The target is the ATP-dependent Clp protease adapter protein ClpS from Nitrosomonadales.

Target sequence: MIITMVTKYEDASLLQAERSKIKPPKLYKVLLFNDEFTTMDFVIKVLQTFFSMSHERATHLMLKIHHEGLAICGVYTKDIAETKIEQVSAFAKQHGHPLRCGLEET

Starting minibinder sequence: SSPAEERELLEEYGGLSSAEILALLASRDSAIYEEEFEVMEGEPESSPRYRAVRVALLRRLRRELRRRARRR

A model of the two together, with the target as the first chain:
Amino acid sequence: MIITMVTKYEDASLLQAERSKIKPPKLYKVLLFNDEFTTMDFVIKVLQTFFSMSHERATHLMLKIHHEGLAICGVYTKDIAETKIEQVSAFAKQHGHPLRCGLEET
Amino acid sequence: SSPAEERELLEEYGGLSSAEILALLASRDSAIYEEEFEVMEGEPESSPRYRAVRVALLRRLRRELRRRARRR
Repeated sequence: MIITMVTKYEDASLLQAERSKIKPPKLYKVLLFNDEFTTMDFVIKVLQTFFSMSHERATHLMLKIHHEGLAICGVYTKDIAETKIEQVSAFAKQHGHPLRCGLEET
Repeated sequence: SSPAEERELLEEYGGLSSAEILALLASRDSAIYEEEFEVMEGEPESSPRYRAVRVALLRRLRRELRRRARRR
């Protein structure tokens, strides 16, 4: 651990700066919930747009939501998780879908 | 990724704990996927699955750190 912080590599310098900012953060799961009206294609679009998923990964998770009722889209700090929920909820409302997005503390 | 790249990642970032990797990535716009989170929290560090996920997350972290450096 400490040994990597004394290297001259540019990456080690960037890492050292980021580690000094680490707080003991609570992490949150962002959830998407199945419903009978939101289309499968729209769910895929949401996953690709807001959760940085490839089409293949988004399709897999969409099927999990459909078959299991919900799935975890990603793990974030609270501020980012809340932002994701706001963005997804606004996007779904704009497009006429009742898609629900929530969060759960890990 | 190549074996040489993997070795460089582990040399540069191998001192990070699972919790540190997760915290650093979770504060970014990049997703930590459910299966990755479960592996990092639940698998022994000696398992090949843990090691594969750890390398993938370290590469993602390096990309995120380099992306932010370019914007500064």

Every structure and every effect on binding described here comes from computation, not from experiment.

How do the binder edits Y13F and G15A alter the way it recognises the target? Predicted recognition is essentially unchanged. Tyr13, in the binder's first helix, has no lasting contact with ClpS, and neither does phenylalanine. In the following loop, alanine loses Gly15's faint touch on the target's Arg19. The starting design remains the template, the best design so far, on which each variant is built.

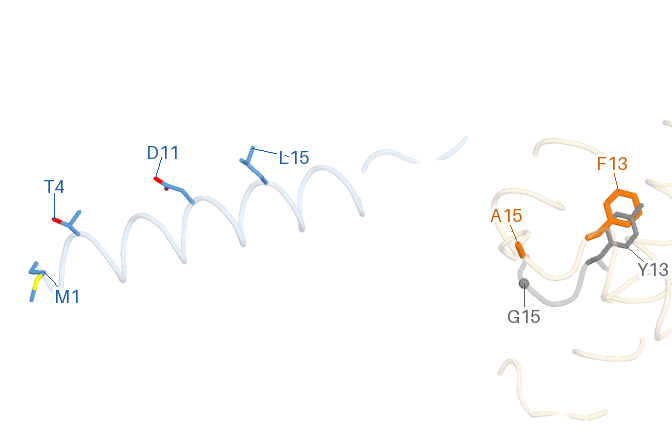
Y13F and G15A, with old side chains in gray, new ones in orange, and the target's Met1, Thr4, Asp11 and Leu15 in blue. Each close-up shows one of several predicted models, with close polar atoms joined by dashes; some don't hold up in repeat predictions, and the text doesn't count them.

Do E12Q and E35F compromise binding relative to the template? Yes, they are predicted to. Glu35, in the binder's third helix, forms a salt bridge with the target's Arg57, and phenylalanine rests against that arginine without pairing with its charge. In the first helix, Gln12 gains only glancing contacts. Either edit could be responsible.

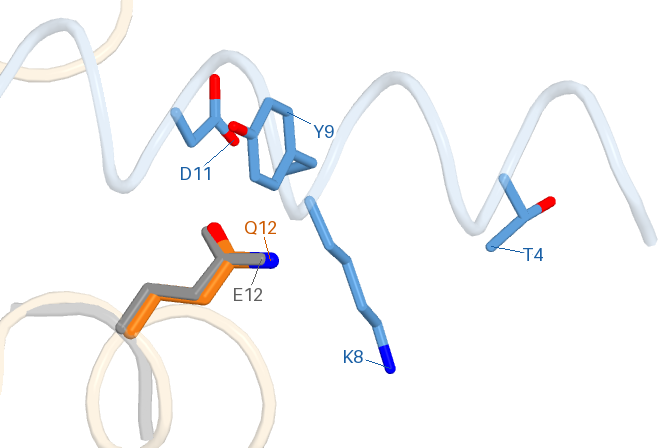
E12Q with the target's Thr4, Lys8, Tyr9 and Asp11.

How does the variant with Y33W and F37V fare against the target? It fares far worse in the prediction, with no reliable bound arrangement. The template's loop residue Tyr33 hydrogen-bonds to the backbone of the target's Ser52 and leans on its Met53 and Arg57, while Phe37, in the binder's third helix, covers the target's Val75 and Thr106. Tryptophan may crowd the first site, or valine may be too short for the second.

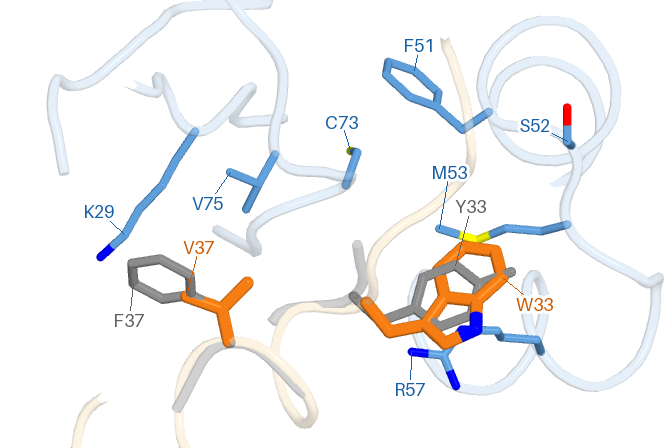
Y33W and F37V with target residues including Ser52, Met53, Arg57 and Val75.

Where does the variant with Y13I, L16F and Y33F land relative to the template? Its computed standing is far lower, and its placement on ClpS is uncertain. Y33F removes the hydroxyl that reaches the target's Ser52, L16F enlarges a loop residue grazing the target's Arg19, and Y13I could disturb the binder's own packing. Their effects cannot be separated.

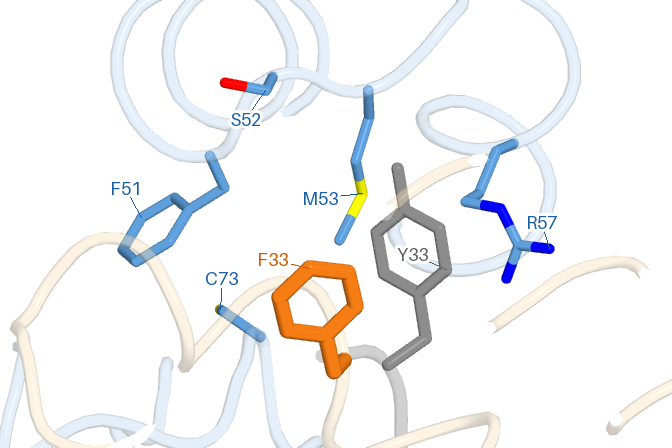
Y33F, laid onto the template's pose, with the target's Phe51, Ser52, Met53, Arg57 and Cys73.

How do E12L, E20Y and Y33E alter recognition? It is predicted to stay about the same. Glu20, in the binder's second helix, had a salt bridge with the target's Arg19, whereas tyrosine hydrogen-bonds to the target's backbone at Ala17 and Ile22. The binder shifts, its Leu12 meets the target's Lys8, and its Glu33 takes over from Glu35 in pairing with the target's Arg57. Gains seem to offset losses, and the template is kept.

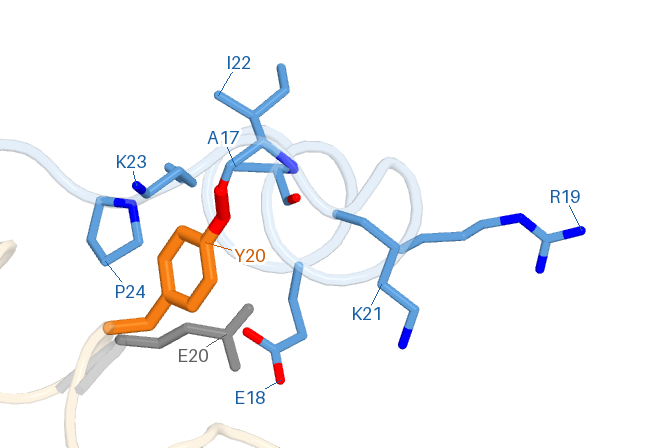
E20Y with target residues including Ala17, Glu18, Arg19, Ile22 and Pro24.

Do E20Q, Y33H and E35Q compromise binding? Yes, modelled binding weakens. The neutral glutamines give up the salt bridges to the target's Arg19 and Arg57. In return, the binder's Gln20 rests on the target's Ile22, its His33 hydrogen-bonds to the target's Arg57 instead of Ser52, and its Arg68 pairs with the target's Glu18. These replacements apparently fall short.

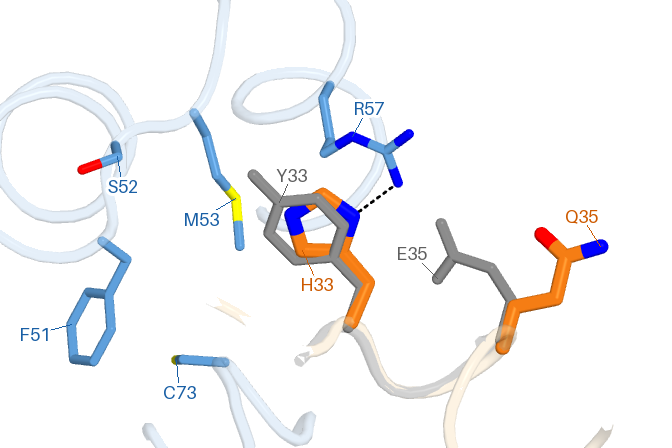
Y33H and E35Q with the target's Phe51, Ser52, Met53, Arg57 and Cys73.

How does the variant with L16A and L24Y fare? It is predicted to fare far worse, with no dependable placement. The template's Leu16 only grazes the target's Arg19, and its Leu24, in the second helix, has no regular partner on ClpS, so the contacts do not explain the drop. These leucines may help hold the binder in shape.

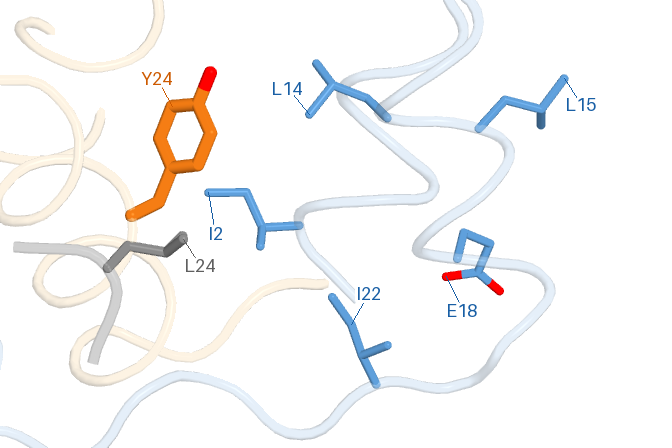
L24Y with the target's Ile2, Leu14, Leu15, Glu18 and Ile22.

Where does the variant with E12A, L16I and L24R land? It lands below the template in the prediction. Neither Ala12 nor Ile16 of the binder engages ClpS, but its new Arg24 lies against the target's Arg19. Repulsion between the positive charges is a plausible cause, though the other edits may contribute.

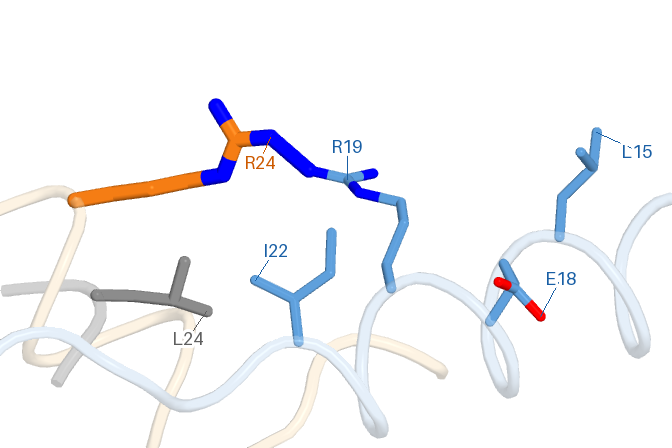
L24R with the target's Leu15, Glu18, Arg19 and Ile22.

How do A31R, Y33S and L65E alter recognition? Predicted recognition improves. In the binder loop between the second and third helices, Ala31 only skims ClpS. The longer arginine hydrogen-bonds to the target's backbone at Phe51 and Cys73 and lies along its Phe51, Met53, Gly74 and Tyr76, despite approaching its positive Arg57. The binder's Ser33 gives up tyrosine's contacts, perhaps making room, and its Glu65, in the fourth helix, makes none. As the binder shifts, its Asp29 and Ile32 settle against the target's Ile80 and Val75, respectively, while its Glu35 loses its salt bridge. All three edits share the credit and enter the template.

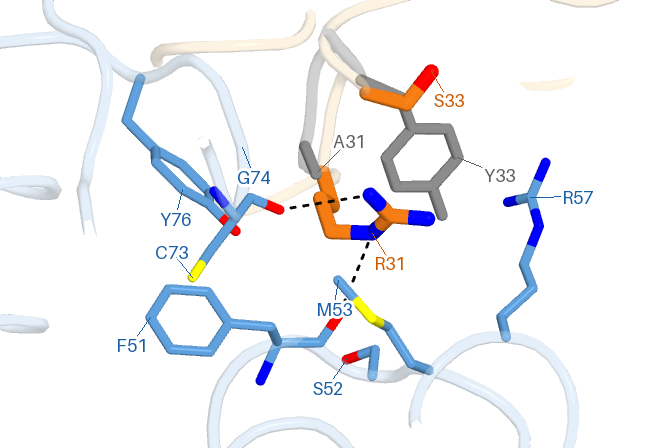
A31R and Y33S with target residues including Phe51, Met53, Arg57, Cys73 and Tyr76.

Do L22V, L24K and S27F compromise binding relative to this new template? Yes, severely in the prediction, which yields no trustworthy complex. All sit in the binder's second helix, where Leu22 brushes the target's Leu27, and Ser27 the target's Thr77 and Ile80. A phenyl ring may not fit there, or losing the leucines may unsettle the binder.

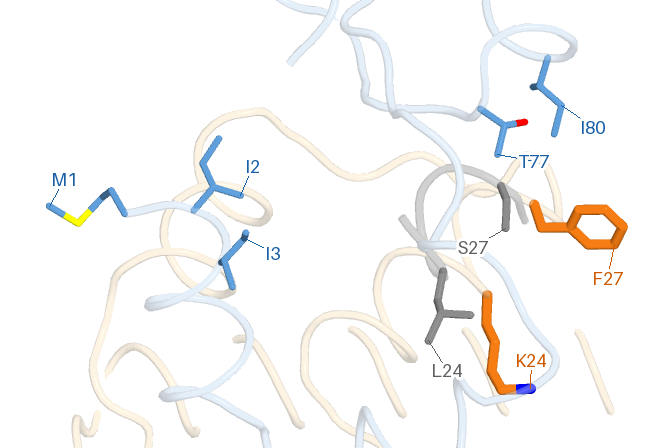
S27F and L24K with the target's Met1, Ile2, Ile3, Thr77 and Ile80.

How does the variant with L24M and I32M fare? It is computed to fare far worse, and where it sits is unclear. The binder's Ile32 holds the target's strand residue Val75 through a hydrogen bond between backbones as well as side-chain packing. Flexible, unbranched methionine may support that geometry poorly, but the loss of the binder's Leu24 is again a suspect.

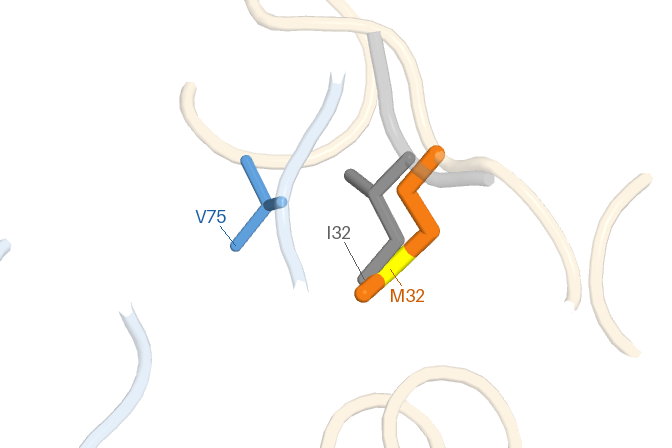
I32M with the target's Val75.

Where does the variant with L16A, A23V and R72Y land? It is predicted to land below the template. Ala23, in the binder's second helix, fits against the target's Pro25, and valine also reaches the neighbouring Pro24. The binder shifts, its Ala19 leaves that Pro24, and its positions 16 and 20 lose their packing and salt bridge with the target's Arg19. Its terminal residue 72 stays uninvolved. Valine's bulk may push the helix aside, although L16A could also matter.

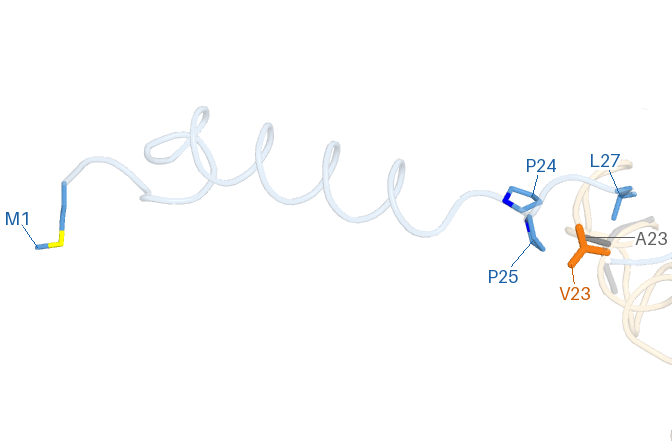
A23V with the target's Met1, Pro24, Pro25 and Leu27.

How do Y13H and E20D alter recognition? Modelled recognition is about the same. The binder shifts, and its shorter Asp20 loses the salt bridge to the target's Arg19, while its His13 comes to rest on the target's Ala12 and Ser13. That bridge thus seems replaceable. Neither edit is carried forward.

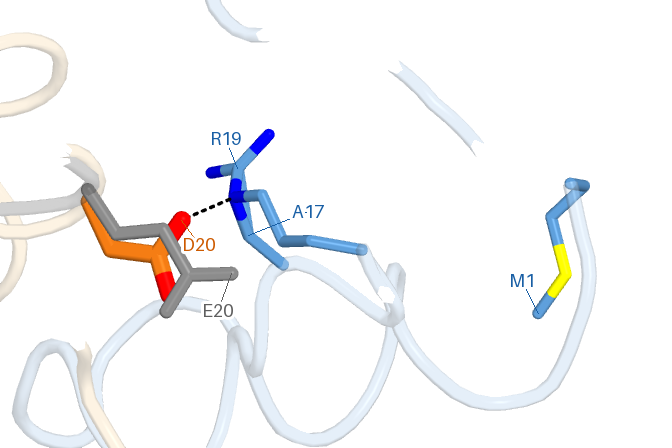
E20D with the target's Met1, Ala17 and Arg19.

Do E12F and E38D compromise binding? Yes, the predicted loss is large. Neither binder position has a lasting target contact in the template, but the variant docks differently. Its Phe12 lies along the target's Ile72 to Val75 and bonds to that valine's backbone, while its Asp38, in the third helix, pairs with the target's Arg19. An exposed aromatic ring may encourage a competing, poorer arrangement.

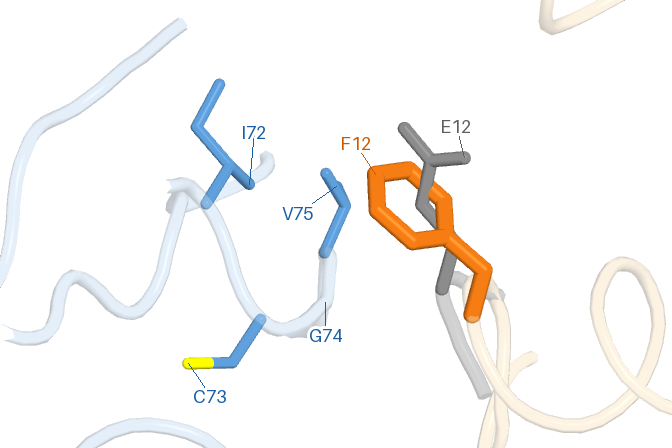
E12F, with the old binder laid onto the new pose, and the target's Ile72, Cys73, Gly74 and Val75.

How does the variant with R31A, I32V and E65L fare? It fares far worse in the prediction. Alanine gives up arginine's hydrogen bonds and broad packing, merely skimming the target's Phe51 and Tyr76. Valine keeps the backbone bond to the target's Val75 but loses the packing there. The binder shifts, bringing its Leu65 onto the target's Leu15 and Glu18, and its Glu12 near the target's similarly charged Asp11. Lost loop contacts and repulsion may both count.

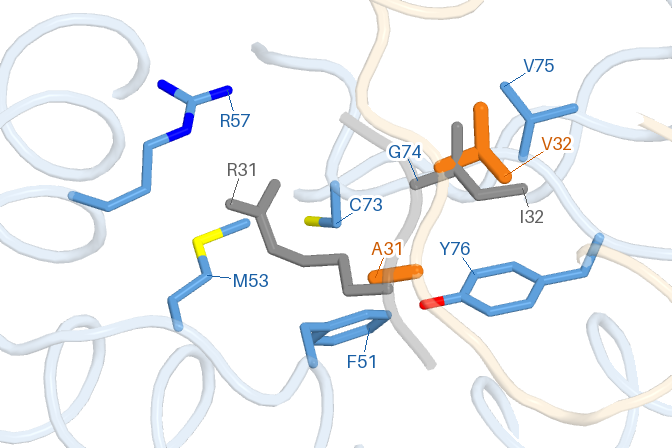
R31A and I32V with target residues including Phe51, Cys73, Val75 and Tyr76.

Where does the variant with L16I, E20S and R31K land? It is computed to land far below the template, with no convincing docked structure. The template's Leu16 and Glu20 both engage the target's Arg19, and serine cannot supply a salt bridge. Lysine keeps the charge of the binder's Arg31, which lies near the target's Arg57, but may not reproduce its hydrogen bonds. No single cause stands out.

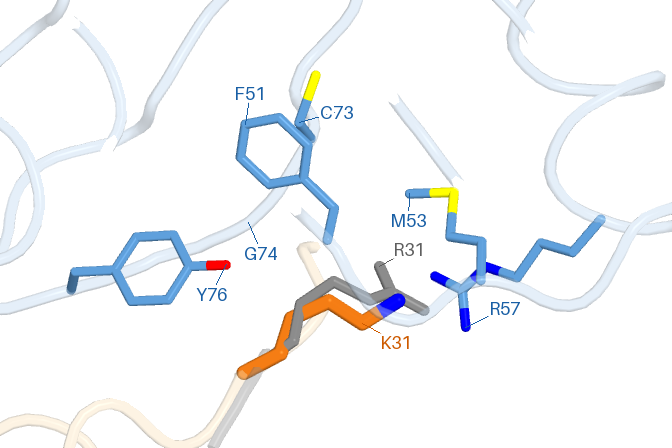
R31K with target residues including Phe51, Arg57, Cys73 and Tyr76.

How do E12L and A26N alter recognition? Predicted recognition worsens sharply, leaving the binder's position unresolved. Its Ala26, in the second helix, nestles against the target's Leu27 and Tyr76 and shares a backbone hydrogen bond with the target's Thr77. Larger, polar asparagine probably fits badly. E12L appeared earlier in a tolerated combination, which points toward A26N without isolating it.

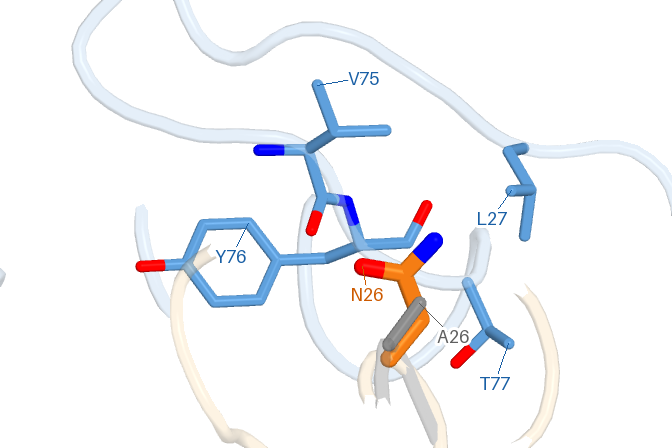
A26N, laid onto the template's pose, with the target's Leu27, Val75, Tyr76 and Thr77.

Do R31G and I32V compromise binding? No, they are predicted to improve it, and both enter the template. Glycine only skims the target's Val75 and Tyr76, and valine retains just the backbone bond to that Val75. The binder shifts, and its Asp29 gains a backbone hydrogen bond with the target's Lys84 while leaving the target's Ile80. The salt bridge to the target's Arg19 also goes, so contacts alone hardly explain the gain. Glycine may permit a loop shape that alanine resists, but the variant with R31A and I32V also carried E65L, so the difference could lie at either binder position 31 or 65.

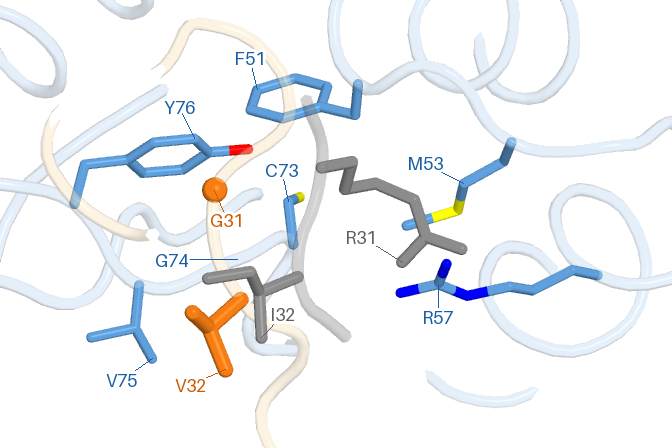
R31G and I32V with target residues including Phe51, Cys73, Val75 and Tyr76.

How does the variant with Y13D, A26F and E65W fare against the updated template? It is predicted to fare far worse, with no credible placement. Phenylalanine probably overfills the snug site at the target's Leu27 and Tyr76, as asparagine may have done. E65W removes a negative charge now near the target's Glu18 but adds bulk, and Y13D could weaken the binder's first helix.

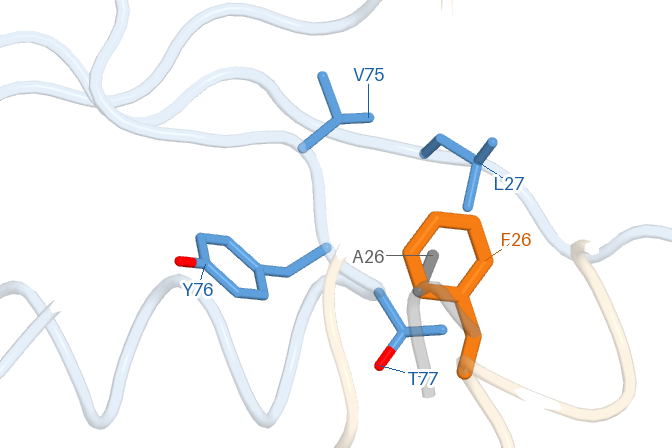
A26F with the target's Leu27, Val75, Tyr76 and Thr77.

The best design overall carries A31G, I32V, Y33S and L65E relative to the start, and is predicted to bind far better than the starting design.

Final sequence: SSPAEERELLEEYGGLSSAEILALLASRDSGVSEEEFEVMEGEPESSPRYRAVRVALLRRLRREERRRARRR

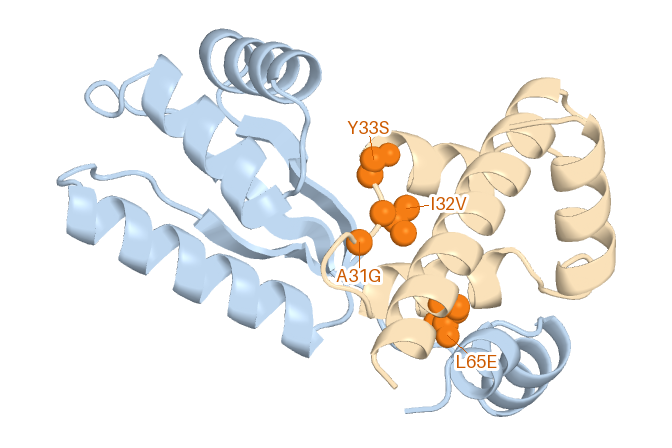
The whole final complex, with the target in pale blue, the binder in pale orange, and side chains that differ from the start as orange spheres.

In this confidently modelled interface, the predictions favor a binder whose backbone lies close to the target's stretch from Ile72 to Thr77. The binder's Ala26 and Val32 make backbone hydrogen bonds to the target's Thr77 and Val75, respectively. Alanine appears to suit binder positions 23 and 26, against the target's Pro25, Leu27 and Tyr76, and a branched valine or isoleucine suits position 32. The binder's aromatic Phe37 covers the target's Val75 and Thr106. Its acidic Asp29 and Glu34, never edited, pair with the target's Lys84 and Lys64. In the binder's loop, the favored combination is Gly31, Val32 and Ser33, which outranks a version with richer side-chain contacts, and the best design does without salt bridges to the target's Arg19 and Arg57.

Because the edits came in groups, the cautions are inferences. The predictions favor avoiding extra bulk at binder positions 23, 26 and 27, a smaller side chain at 37, and an aromatic ring at 12. They also favor keeping the binder's Leu16 and Leu24: despite their modest contact with ClpS, every variant that replaces either is predicted to fare worse.